Our starting design was a nanobody of 124 residues, modelled against a mostly helical surface of its target, a Myxococcota protein containing the putative catalytic core domain of the NTP pyrophosphohydrolase MazG.

Here is the nanobody: QVQLQESGGGLVQAGGSLRLSCAASGRPEFVISLGWFRQAPGKEREFVAAVLSYITVTYYADSVKGRFTISRDNAKNTVFLQMNSLKPEDTAVYYCAGGITFFPGYGEGYFDYWGKGTQVTVSS

And here is the target: MKASVIRKLAKEHTLEELEAGAESIAENETDTLGVEGDDLGEKLTHVMLAIRIVSRMNAGEDLKDAFRAEMSAVREILENE

Computed backbone of the complex, before any changes:
């Protein structure tokens, strides 16, 4: 999982585009967005985390704050495993 | 951390229905997938069903497809398993499971959090 990939997706796509891309990966095993990742699971994870960031941006947060909040939360969860 | 607690298990006659619930607490908003596994006595734990966060995609094991329905209530951080047309072969301990990553292989290794399990017994 790479934070730079997630940030790029959130910067370059609308929520609707990301949701459609995630659904295509999950249901059709097809990456319509050209997402960077070692496999379809990593690609899907990148898109789903970008969905969270864009959702915050649509609610009024800027990209920097939304991205930092989501990446900090993911790191905290992974470090506490 | 994420804690998962199952409820709704019990004894039911074949052909009957049962609804399991799994309440997620702690930091459930960061769980990307929620699902159910089951383990019958003397058997390995097997995948039953899963649902993804943020998109309406669900997965089912072939043995339960058409009979079981997974759903979630995002406001309550709860996932449900509606089990219809139950058979004695569905008798097992049912475990709720959650993952902060996801891989369309559905092996146990993609789920990081597990509940304690709830017993479902289907009598003839």

Every structure was predicted, and every binding outcome computed rather than measured. Numbering is sequential along each chain, not by an antibody scheme.

In CDR1, Phe30 lay against the target's Arg52, Ala73 and Ile77, and Ile32 against its Thr45 and Met48. The binder's Arg27 formed a salt bridge with target Glu76, and its Glu29 backbone hydrogen-bonded to target Arg52. CDR2 spanned the target's Ala22, Ala26, Glu27, Met48 and Arg52, while CDR3 reached its Gly41, Leu44, Ile77 and Leu78. This design was our first lead.

## Trial 1: Position 32

As long as Ile32Phe was included, the binder was predicted to track the current lead closely. Isoleucine had touched target Thr45 and Met48; the ring met Leu49 and Arg52 instead. The pose shifted, bringing binder Phe103 onto target Ile25 and binder Tyr106 onto target Asp39. Apparently it was an even trade, and the lead stayed.

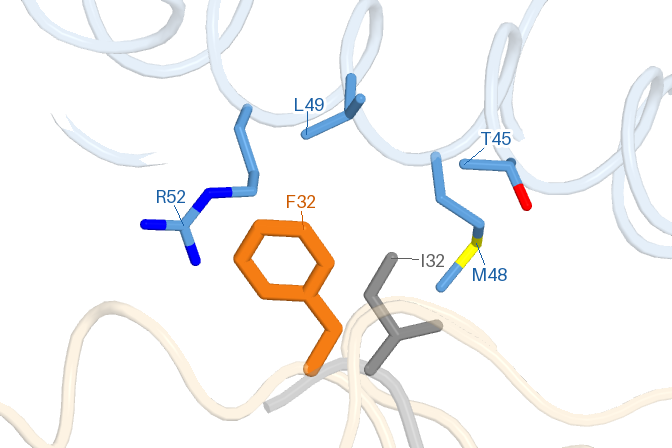
Ile32Phe beside target Thr45, Met48, Leu49 and Arg52, with the old side chain gray, the new one orange and target residues blue. Dashes in these pictures mark polar contacts in a single prediction; the text goes by what most predictions agree on, which may be fewer bonds.

## Trial 2: Position 53

With Ser53Thr in place, the target was engaged about as well as by the current lead, according to the prediction. Both side chains only grazed target Met48, so the added methyl group probably had little to do. It was not kept.

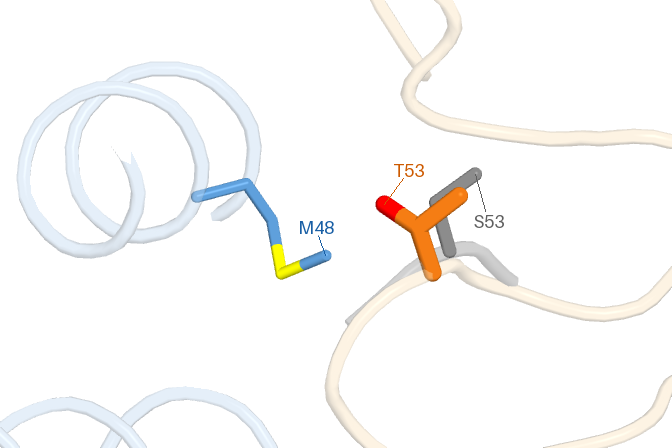
Ser53Thr beside target Met48.

## Trial 3: Position 100

After Ile100Lys, predicted affinity was reduced. Isoleucine had rested on the target's Ile77 and Leu78, whereas the variant could not be placed reliably. A charged lysine was probably a poor partner for that greasy patch.

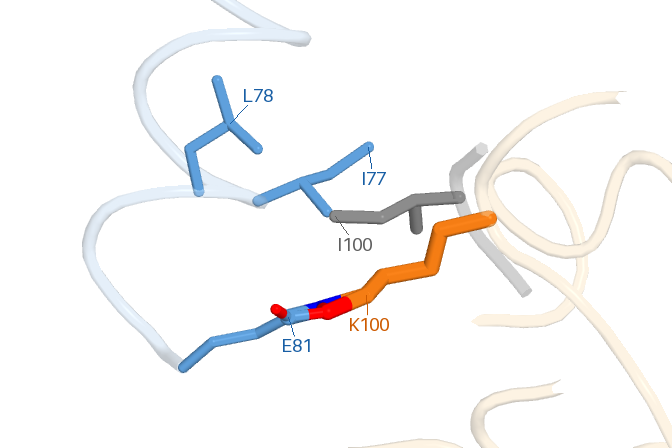
Ile100Lys with target Ile77, Leu78 and Glu81.

## Trial 4: Positions 30, 32, 101 and 102

Relative to the current lead, Phe30Leu/Ile32Phe/Thr101Arg/Phe102Leu made the nanobody a better predicted binder. In CDR1, Leu30 kept the old contacts and added target Val74, while Phe32 covered target Leu49 and Arg52 as well as Thr45 and Met48. In CDR3, Arg101 merely brushed target Thr45, as threonine had. Leu102 retained target Leu44, added Met48 and made a backbone hydrogen bond to Thr45.

Redistributing hydrophobic bulk may have improved the fit, but we can't credit any one mutation; remember, Ile32Phe alone had been neutral. All four were carried forward.

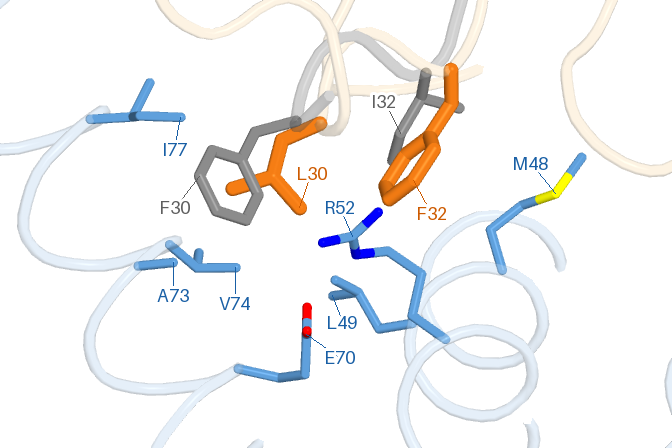
Phe30Leu/Ile32Phe among target Met48, Leu49, Arg52, Ala73, Val74 and Ile77.

## Trial 5: Position 107

With Gly107Ser included, the binder was expected to keep pace with the current lead. Neither residue made a lasting contact with the target. Binder Phe32 lost touch with target Thr45, at no apparent cost, and the lead stood.

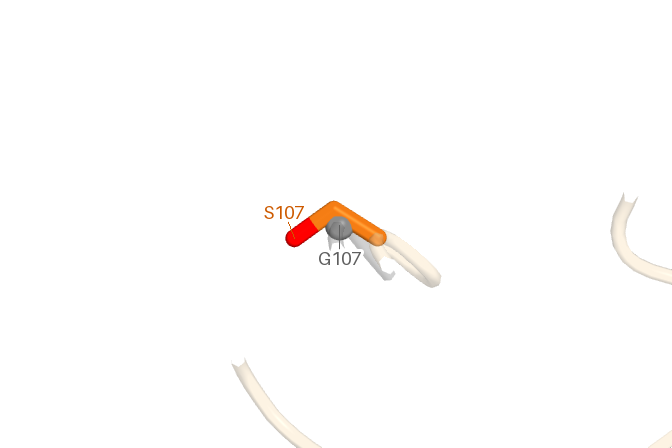
Gly107Ser, with no target residue near enough to draw.

## Trial 6: Positions 32, 33, 102 and 103

With Phe32Ile/Ser33Glu/Leu102Phe/Phe103Pro in place, modelled engagement was far worse than with the current lead. No dependable pose emerged. Two mutations reverted residues that had gripped the helix around target Met48; the others put a charge and a rigid proline where contact had been scant or absent. Their effects could not be separated.

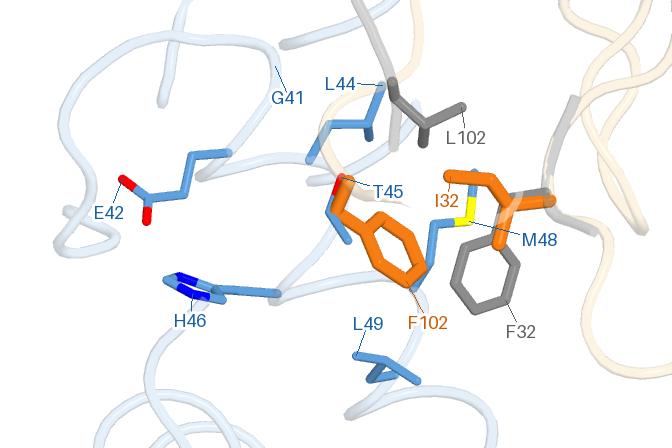
Phe32Ile/Leu102Phe, laid onto the earlier design's pose, near target Leu44, Thr45, Met48 and Leu49.

## Trial 7: Position 55

After Ile55Tyr, computed affinity was sharply reduced. Isoleucine had nestled among the target's Glu19, Ala22, Glu23 and Met48; with tyrosine, the binder's placement became uncertain. The ring was probably too large for the space.

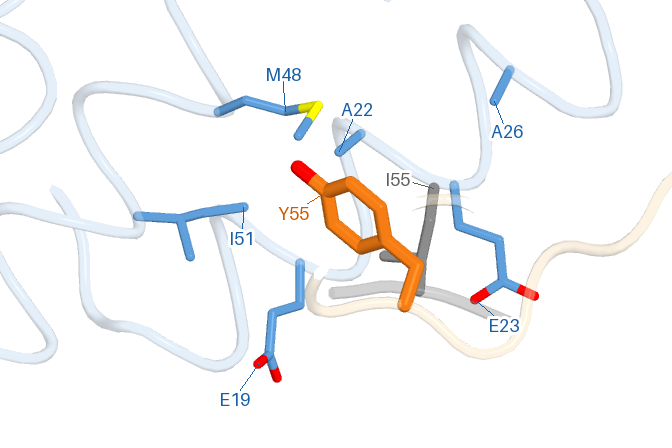
Ile55Tyr among target Glu19, Ala22, Glu23 and Met48.

## Trial 8: Position 102

Compared with the current lead, Leu102Met gave a poorer predicted binder. Leucine had sat against target Leu44 and Met48, its backbone bonded to Thr45. Methionine only skimmed Gly41, Leu44 and Thr45, and CDR1 lost packing against target Arg52 and Ala73. Both residues are hydrophobic, so shape seemed to matter.

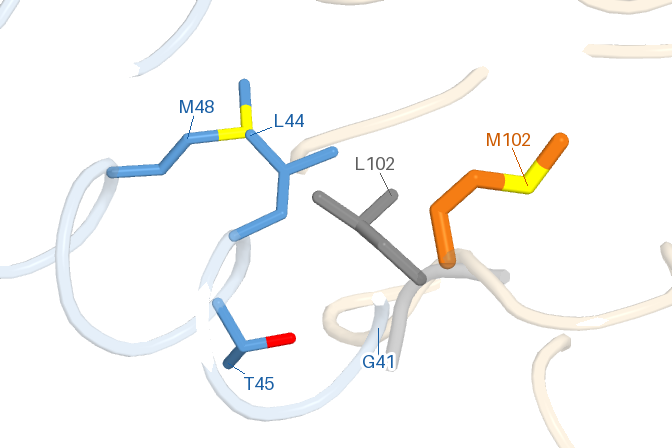
Leu102Met beside target Gly41, Leu44, Thr45 and Met48.

## Trial 9: Positions 30, 59, 100 and 103

As long as it carried Leu30His/Tyr59Arg/Ile100Thr/Phe103Leu, the binder was predicted to fall far behind the current lead, and its pose was unresolved. Binder Leu30 and Ile100, both on target Ile77, became more polar. Binder Tyr59 had hydrogen-bonded to the backbone of target Ala26, while Phe103 had made only glancing contacts. Any of these mutations might have contributed.

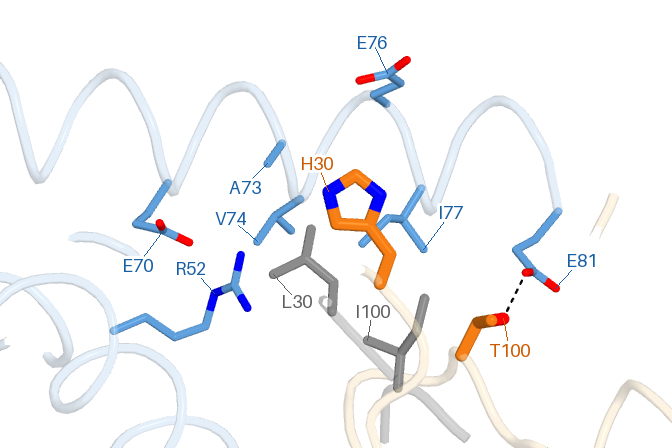
Leu30His/Ile100Thr near target Arg52, Ala73, Val74 and Ile77.

## Trial 10: Position 57

With Val57Ile in place, predicted engagement was worse than with the current lead. Valine had leaned on target Ala26 and Glu27, and the variant found no convincing position. Perhaps even one extra carbon crowded that spot.

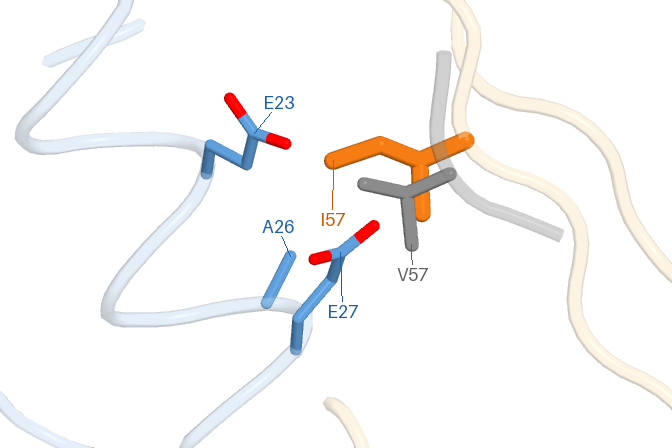
Val57Ile beside target Glu23, Ala26 and Glu27.

## Trial 11: Position 55

After Ile55Val, predicted affinity improved. Valine kept target Ala22 and Glu23, gave up Glu19 and Met48, and picked up Ala26. Next door, binder Thr56 gained backbone and side-chain hydrogen bonds to target Glu23. Binder Gln1 also bonded to the backbone of target Asn80, though binder Tyr54 lost its hydrogen bond to target Arg52. The smaller side chain may have let CDR2 settle closer. This became the current lead.

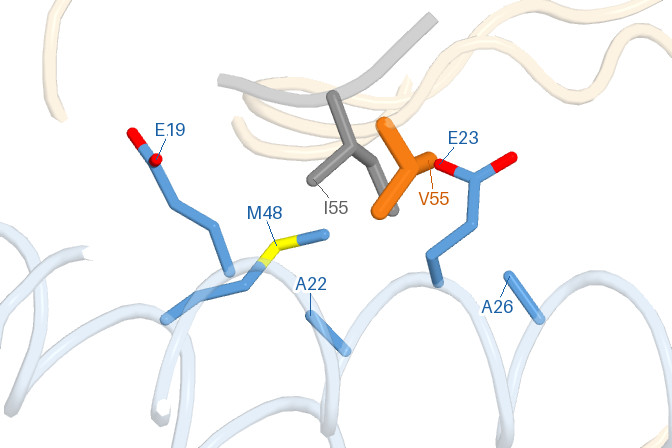
Ile55Val among target Glu19, Ala22, Glu23, Ala26 and Met48.

## Trial 12: Position 32

Relative to the current lead, Phe32Asp made a far poorer predicted binder, with no trustworthy pose. The ring had covered target Met48, Leu49 and Arg52. You might expect aspartate to suit the arginine, but losing hydrophobic cover and burying a charge probably outweighed any attraction.

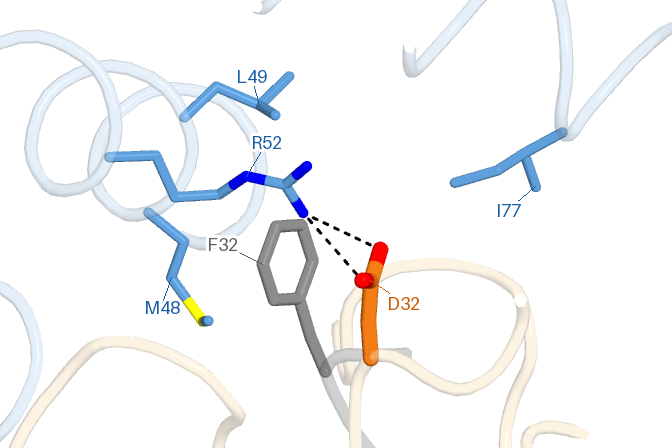
Phe32Asp near target Met48, Leu49, Arg52 and Ile77.

## Trial 13: Positions 29, 32, 56 and 101

With Glu29Asp/Phe32Leu/Thr56Pro/Arg101Leu included, the binder was expected to underperform the current lead badly. Its Asp29 kept the backbone hydrogen bond to target Arg52, but neither Asp29 nor Leu32 rested against that arginine as their predecessors had. Binder Pro56, lacking both hydroxyl and backbone NH, touched target Glu23 without the hydrogen bonds. Position 101 stayed peripheral, and contacts elsewhere were both gained and lost. The missing bonds and packing were plausible causes, though neither was isolated.

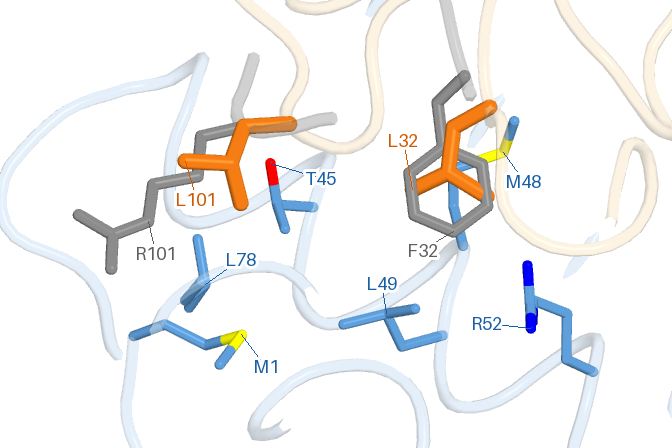
Phe32Leu/Arg101Leu near target Met1, Thr45, Met48, Leu49 and Arg52.

## Trial 14: Position 102

With Leu102Tyr in place, modelled engagement was far worse than with the current lead. Leucine's hold on target Gly41, Leu44, Thr45 and Met48 dwindled to a faint touch on Leu44, and CDR1 lost packing against target Arg52. The bulky, polar-tipped ring may have unseated the binder.

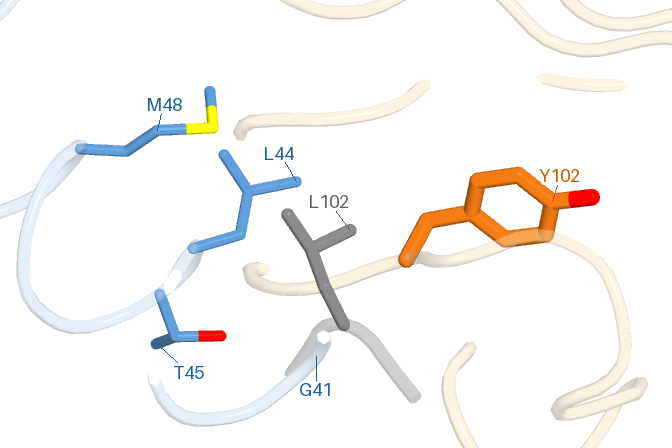
Leu102Tyr beside target Gly41, Leu44, Thr45 and Met48.

## Trial 15: Position 55

After Val55Glu, computed affinity was greatly reduced, and the binding geometry was left in doubt. Valine had fitted against target Ala22, Glu23 and Ala26. A longer, negative side chain likely suited neither the small alanines nor the target's own glutamate.

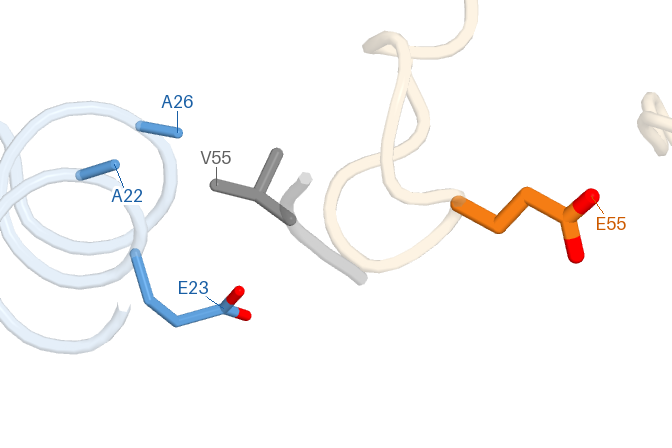
Val55Glu, laid onto the earlier design's pose, beside target Ala22, Glu23 and Ala26.

## Trial 16: Positions 32, 53, 54 and 102

Against the current lead, Phe32Trp/Ser53Thr/Tyr54His/Leu102Ile gave a far poorer predicted binder that could not be positioned with confidence. Binder Phe32, Tyr54 and Leu102 had all pressed on target Met48, so reshaping them together may have spoiled the centre of the interface. Ser53Thr, neutral in an earlier background, was a less likely culprit.

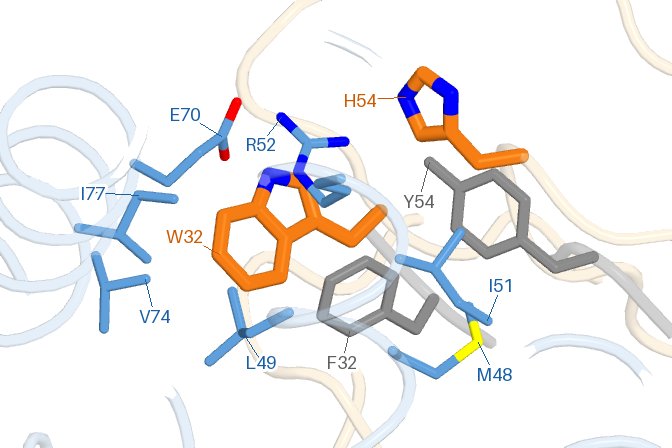
Phe32Trp/Tyr54His around target Met48, Leu49, Ile51 and Arg52.

## Trial 17: Position 104

As long as Pro104Met was included, the binder was predicted to outbind the current lead by a wide margin. Proline had scarcely reached target Asp39; methionine lay against Leu40 and Gly41. Its long hydrophobic side chain probably extended the interface, and removing proline may also have relaxed CDR3. Binder Gln1 lost its bond to target Asn80, and binder Leu30 its contact with target Ile77, yet the mutation was kept.

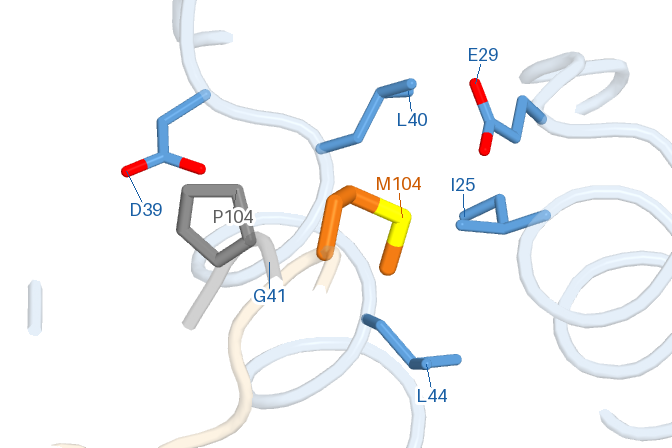
Pro104Met near target Asp39, Leu40, Gly41 and Leu44.

## What the predictions favored

That left Phe30Leu/Ile32Phe/Ile55Val/Thr101Arg/Phe102Leu/Pro104Met as the best design, with a confidently modelled interface and far better predicted binding than the start.

Here is its sequence: QVQLQESGGGLVQAGGSLRLSCAASGRPELVFSLGWFRQAPGKEREFVAAVLSYVTVTYYADSVKGRFTISRDNAKNTVFLQMNSLKPEDTAVYYCAGGIRLFMGYGEGYFDYWGKGTQVTVSS

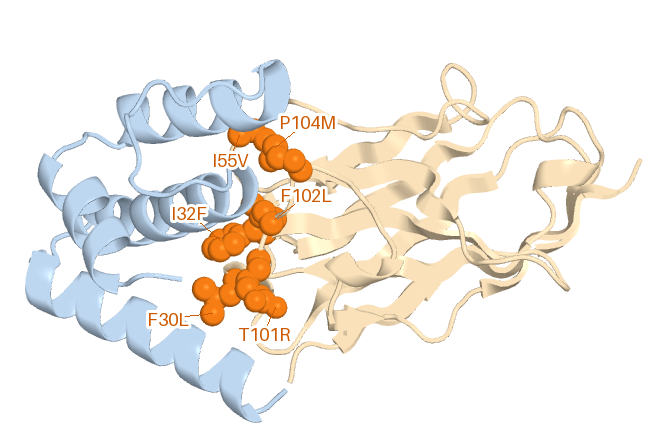
The final complex, target pale blue and binder pale orange, with side chains that differ from the start as orange spheres.

So what did this target want? The predictions favored well-fitted hydrophobic side chains around its helix from Leu40 to Arg52: on the binder, phenylalanine at 32, leucine at 102 and methionine at 104, alongside the retained Tyr54. Binder Leu30 and Ile100 covered the target's Ala73, Val74 and Ile77. Against its stretch from Ala22 to Glu27, compact valines were preferred at binder positions 55 and 57. Hydrogen bonds from binder Glu29, Thr56 and Tyr59, and the salt bridge from Arg27, framed this packing.

The predictions argued against charge on the hydrophobic contacts, as with aspartate at binder position 32, glutamate at 55 or lysine at 100. They also disfavored extra bulk at 55 and 57, and methionine or tyrosine in place of leucine at 102.